Engineer: The target is a pentapeptide repeat-containing protein from unclassified Spirochaetota: MFLQTGCTSAGCGRPCAFLLETCLQHAADPGGYAALVREHLAGSSRLADLNLEGLEAEGLDFRGRRIRCLLLSRARLAGARFDDARIRLLFLDFASLTDCSFDGCKAHCLVLGGATMERCSFRGTDLLRCNFVGVRGRDCVFDGSDLYASRFTSAVLERASFHDCNLKRVRFEGASLSEVDFQASNAEEAFFE

The starting nanobody, numbered sequentially along its chain, is: QVQLVESGGGLVQPGGSLRLSCAASGFISDDMVLAWFRQAPGKEREGVSWLFLEVGHATYVDSVKDRFTISRHNANNTVYLQMNMLKPEDTAIYYCAALRGFPGYLLPEEYDYWGQGTQVTVSS

Analyst: All structures and binding effects here are computed, not measured.

Engineer: What does Trp50→His do? The binder's Trp50, in CDR2, rests against target Asp93.

Analyst: It is predicted to diminish binding. No reliable pose emerges, so contacts cannot explain why. Trp50 stays.

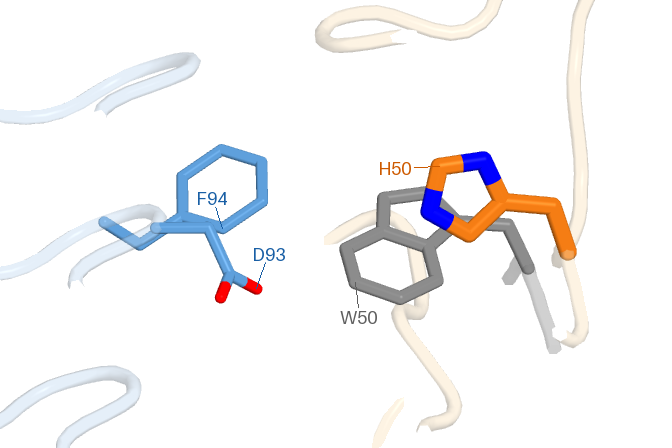
Trp50→His near target Asp93 and Phe94, with the old side chain gray, the new one orange and target residues blue. Dashes in these pictures mark polar contacts in a single prediction; the description keeps to bonds found in a majority of the models.

Engineer: And Phe102→Glu + Tyr105→Arg in CDR3? Phe102 touches target Cys109, its backbone hydrogen-bonding to Asn131 and Arg151, while Tyr105 meets target Phe94, Gly114 and Val133.

Analyst: Predicted binding is about unchanged, so neither is kept. Glu102 only grazes the target, and Arg105 sits against the like-charged target Arg151. New backbone bonds elsewhere may compensate.

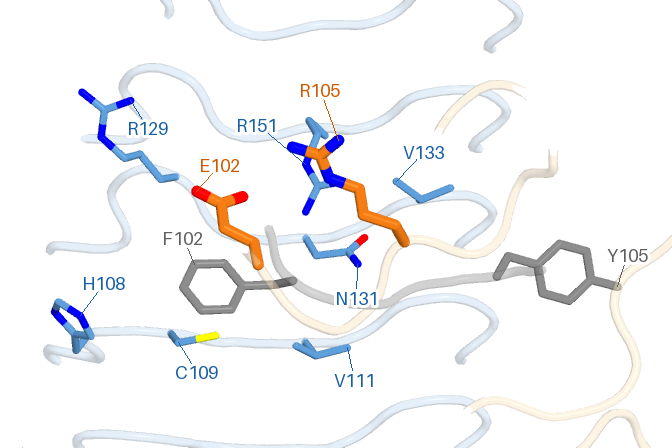
Phe102→Glu + Tyr105→Arg near target Cys109, Arg129 and Arg151.

Engineer: What about Phe52→Ile + Thr59→Ser in CDR2? Phe52 contacts target Phe91, and Thr59 brushes target Arg74, Asp93 and Phe94.

Analyst: The pair is predicted to boost binding and becomes the working design. Ile52 keeps the Phe91 contact, Ser59 hydrogen-bonds to Asp93, and the pose shifts, bringing binder Trp50 onto Phe94. The new bond may help, though this candidate cannot separate the swaps.

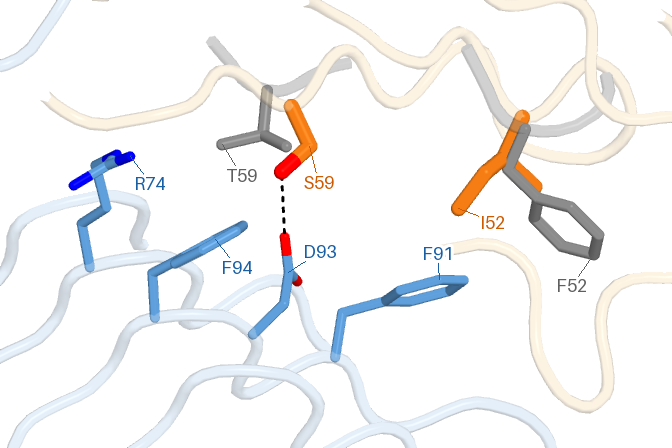
Phe52→Ile + Thr59→Ser with target Arg74, Phe91, Asp93 and Phe94.

Engineer: Pro103 bonds through its backbone to target Asn131. How does Pro103→Gln fare?

Analyst: The predicted effect is positive, and Gln103 joins the working design. It retains that bond and reaches target Arg129, whose surroundings probably suit a longer, polar side chain.

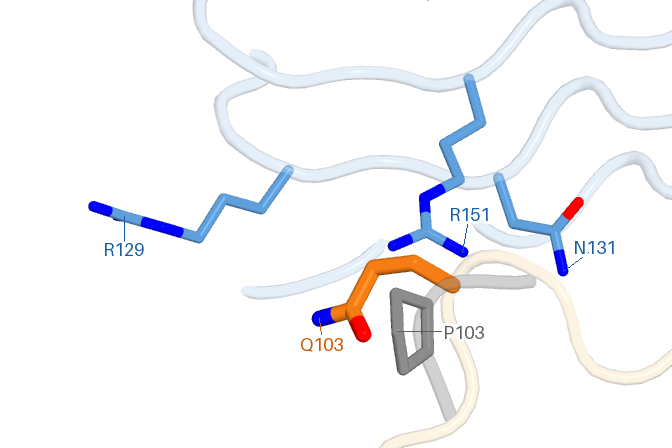
Pro103→Gln beside target Arg129, Asn131 and Arg151.

Engineer: What happens with Glu54→Ile, where the glutamate forms a salt bridge with target Arg88?

Analyst: The predicted effect is roughly neutral, so Glu54 remains. Ile54 lies against target Leu89 and Phe91, perhaps trading charge pairing for comparable hydrophobic contact.

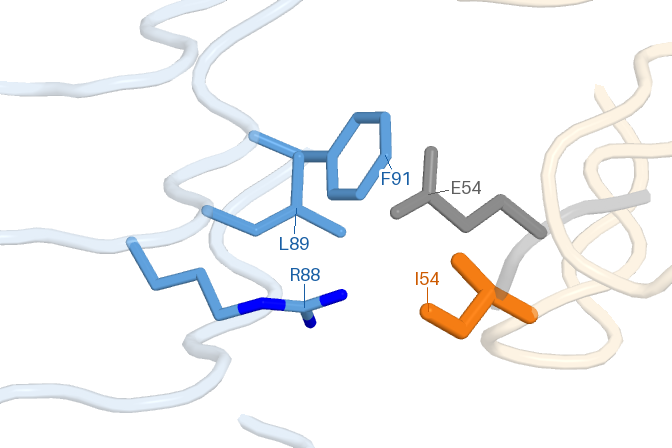
Glu54→Ile near target Arg88, Leu89 and Phe91.

Engineer: His57 sits against target Leu71 and Phe91 and currently hydrogen-bonds to Asp93. What of His57→Arg?

Analyst: It is predicted to diminish binding sharply, and His57 stays. There is no dependable pose to interpret, though a long, charged chain may fit poorly where the compact ring sits.

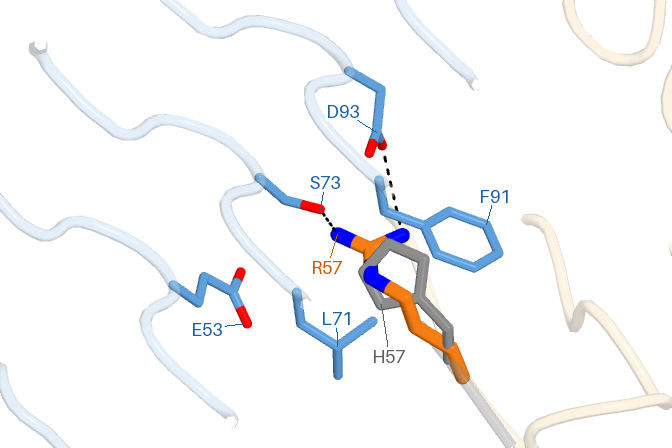
His57→Arg among target Leu71, Phe91 and Asp93.

Engineer: And Ile52→Phe, restoring the original residue against target Phe91?

Analyst: Predicted binding hardly moves, so Ile52 is retained. Phe52 also contacts Phe91, while binder His57 switches its hydrogen bond from target Asp93 to Ser73. This suggests the earlier pair owes its gain mainly to Ser59.

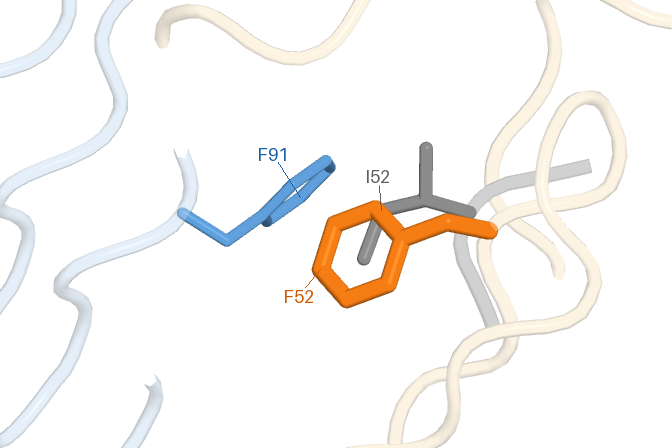
Ile52→Phe beside target Phe91.

Engineer: Leu106 in CDR3 nestles against target Phe94, Gly113 and Val133. What does Leu106→Thr give?

Analyst: A negative predicted effect, so Leu106 stays. Thr106 scarcely reaches Phe94 and Val133, and binder Gln103 loses its backbone bond to target Asn131. Threonine is probably too short and polar for this hydrophobic patch.

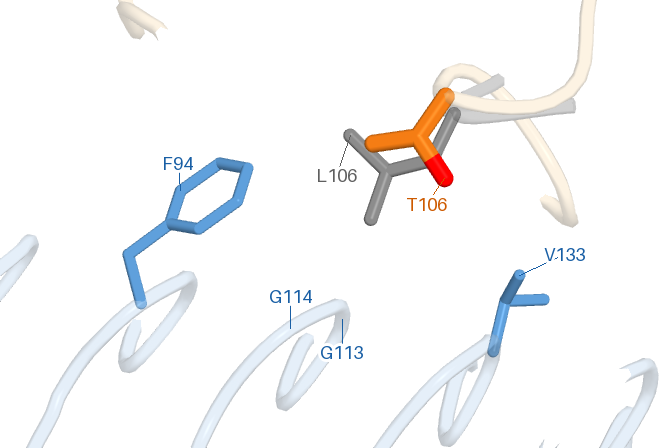
Leu106→Thr with target Phe94, Gly113 and Val133.

Engineer: Its neighbor Leu107 touches target Val133 and Thr153. How about Leu107→Val?

Analyst: Binding is predicted to stay much the same, and the swap is not adopted. Val107 reaches both residues, so a smaller aliphatic group apparently suffices.

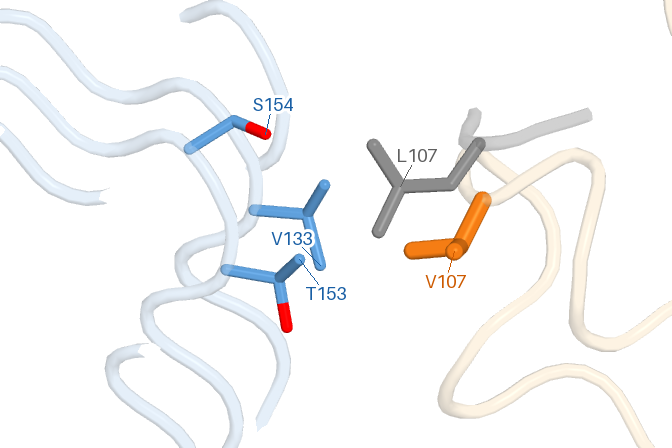
Leu107→Val near target Val133, Thr153 and Ser154.

Engineer: What about Gly104→Arg? The glycine only skims target Asn131, Val133 and Arg151.

Analyst: The predicted effect is strongly negative, leaving Gly104 in place. Arg104 presses against Arg151, and binder Gln103 loses contact with target Arg129. Charge repulsion and crowding are both plausible causes.

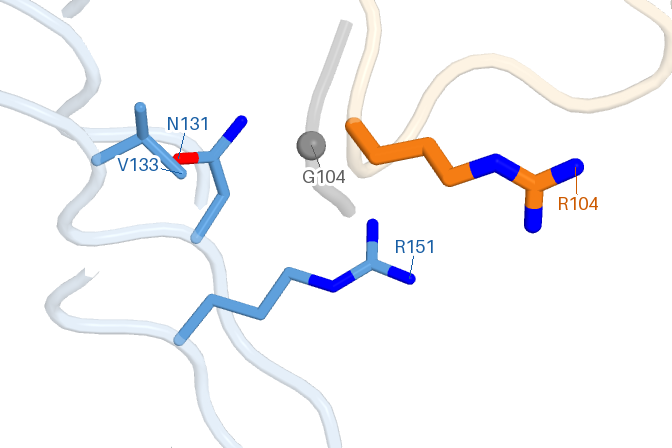
Gly104→Arg beside target Asn131, Val133 and Arg151.

Engineer: Ser59 hydrogen-bonds to target Asp93. What follows from Ser59→Tyr?

Analyst: This candidate is predicted to diminish binding and is set aside. Tyr59 leans on target Phe94 without the Asp93 bond, while binder Trp50, Val55 and His57 each lose a packing contact. The large ring probably disturbs how CDR2 sits.

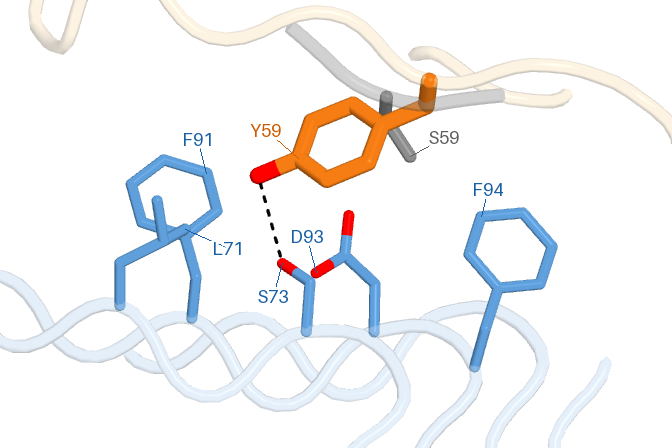
Ser59→Tyr among target Phe91, Asp93 and Phe94.

Engineer: And Gln103→Phe? The glutamine lies along target Arg129, its backbone bonded to Asn131.

Analyst: The predicted effect is negative, so Gln103 remains. Phe103 contacts target Arg129 and Arg151, but the backbone bond disappears and binder Phe102 leaves target Val111. Accommodating the ring may displace the loop.

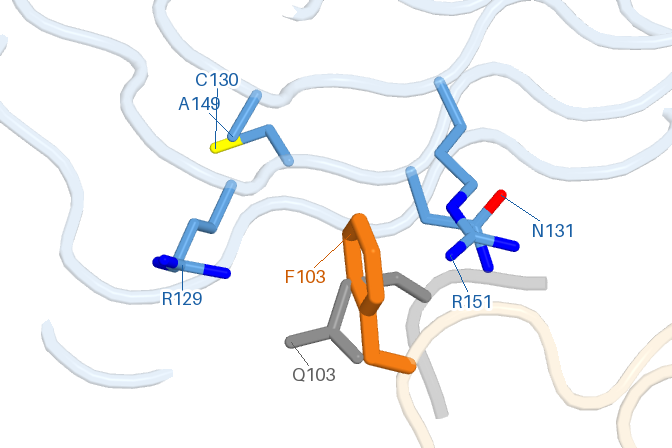
Gln103→Phe near target Arg129, Asn131 and Arg151.

Engineer: Phe102 now touches target Phe91, Cys109 and Val111, with a backbone bond to Asn131. What does Phe102→Leu do?

Analyst: It is predicted to boost binding greatly and enters the working design. Leu102 keeps the Cys109 contact and Asn131 bond but adds no partners. It may fit with less strain, although the contacts do not explain so large a gain.

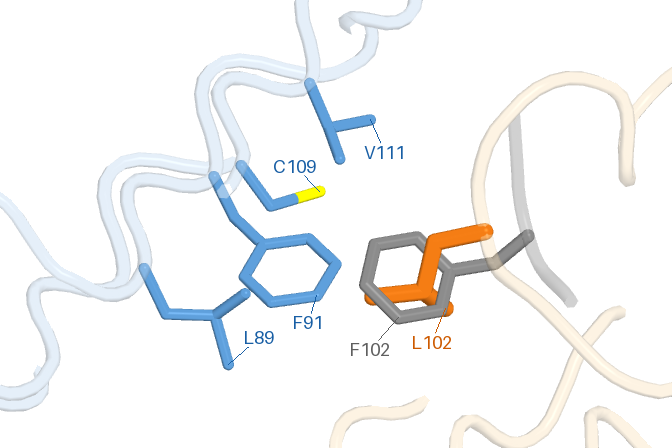
Phe102→Leu with target Leu89, Phe91, Cys109 and Val111.

Engineer: How about Ser59→Lys + Tyr105→Val? Ser59 bonds to target Asp93, and Tyr105 now rests on target Val111.

Analyst: Together they are predicted to diminish binding severely, and both are dropped. The pose shifts: Lys59 forms a salt bridge with target Glu53, Val105 has no lasting contact, and Asp93 loses its bonds to binder positions 59 and 57. Either swap could be responsible.

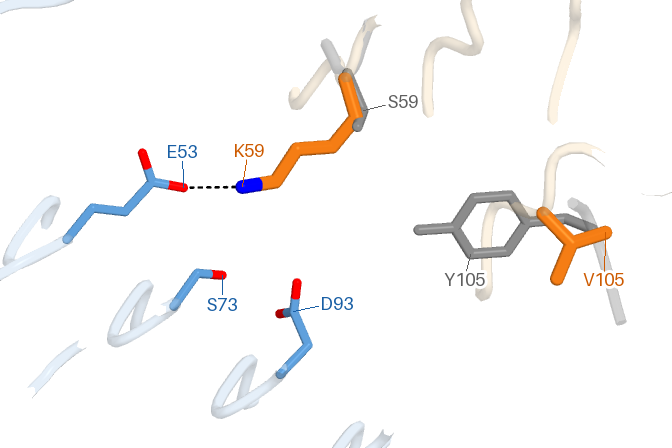
Ser59→Lys + Tyr105→Val near target Glu53, Ser73 and Asp93, with the old binder laid onto the new pose.

Engineer: Back at Leu107, against target Val133 and Thr153, what of Leu107→Phe?

Analyst: The predicted effect is strongly negative, so Leu107 stays. Phe107 keeps both partners and adds target Ser154, which leaves the loss unexplained. Since valine is tolerated, the ring may simply be too bulky.

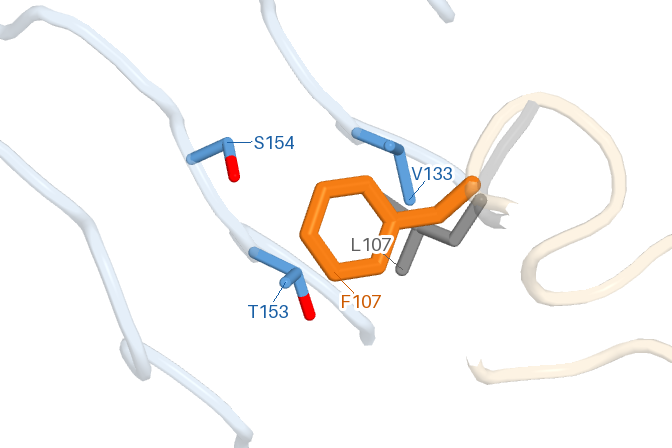
Leu107→Phe beside target Val133, Thr153 and Ser154.

Engineer: And Leu102→Asn, where leucine contacts target Cys109 and bonds through its backbone to Asn131?

Analyst: That is predicted to diminish binding greatly, and Leu102 is retained. Asn102 makes only glancing contact, and binder positions 102 and 103 both lose their Asn131 bonds. Nonpolar packing may anchor the loop, although glutamate here is tolerated alongside Arg105 in the starting design.

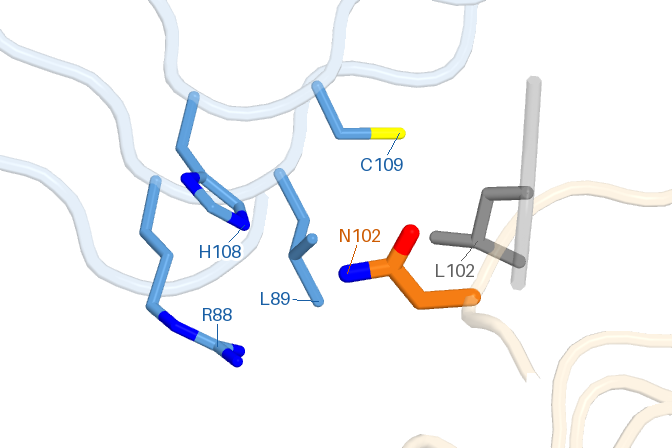
Leu102→Asn near target Leu89 and Cys109, with the old binder laid onto the new pose.

Engineer: What about Glu54→Trp + Val55→Ile? Glu54 pairs with target Arg88, and Val55 touches target Phe2, Cys69 and Phe91.

Analyst: The predicted effect is strongly negative, so neither is adopted. Trp54 meets target Leu89 without the salt bridge, and Ile55 loses Cys69. Because Ile54 gives up that bridge harmlessly, added bulk seems a likelier cause, at either position.

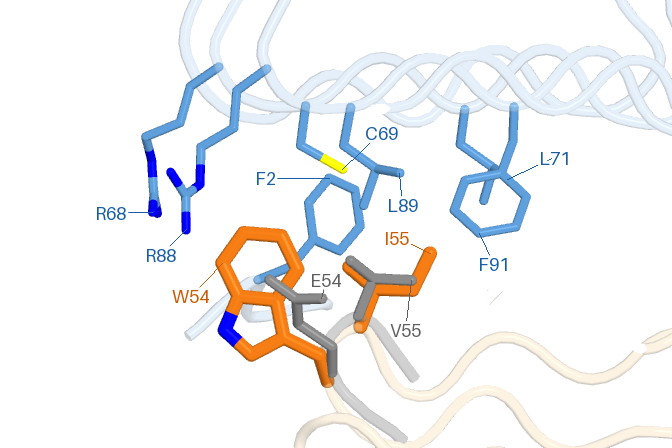
Glu54→Trp + Val55→Ile among target Phe2, Cys69, Arg88, Leu89 and Phe91.

Engineer: Which design comes out best overall?

Analyst: The one carrying Phe52→Ile + Thr59→Ser + Phe102→Leu + Pro103→Gln. It is predicted to bind far better than the start, with a confidently modelled interface: QVQLVESGGGLVQPGGSLRLSCAASGFISDDMVLAWFRQAPGKEREGVSWLILEVGHASYVDSVKDRFTISRHNANNTVYLQMNMLKPEDTAIYYCAALRGLQGYLLPEEYDYWGQGTQVTVSS

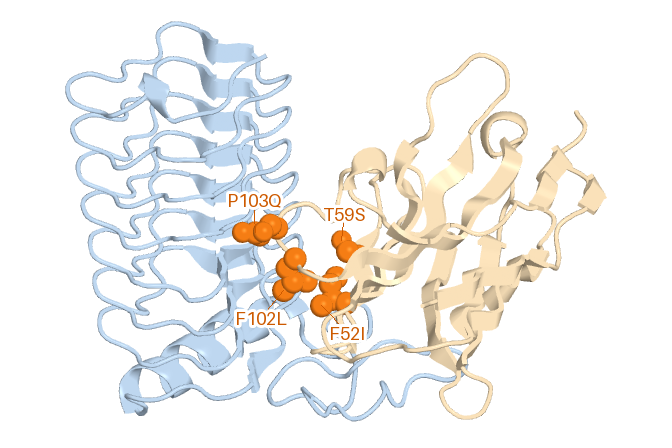
The final complex, with the target pale blue, the binder pale orange and side chains that differ from the start as orange spheres.

Engineer: So what does this target want from a binder?

Analyst: In CDR2, the predictions favor hydrophobic packing around target Phe91 and Phe94, supplied by Trp50, Val55 and either isoleucine or phenylalanine at 52. They also favor compact hydrogen-bonding groups, His57 and Ser59, facing target Asp93.

In CDR3, they favor leucine at 102 and polar glutamine at 103, both with backbones bonded to target Asn131. Leu106 and a modest aliphatic residue at 107 cover target Val133, while Tyr105 meets target Val111. Binder Glu54, Asp62 and Glu110 pair with target Arg88, Arg74 and Arg151 respectively, though the first bridge appears replaceable.

The predictions argue against arginine at 57 or 104, aromatic rings at 59, 103 or 107, and the smaller polar replacements His50, Asn102 and Thr106.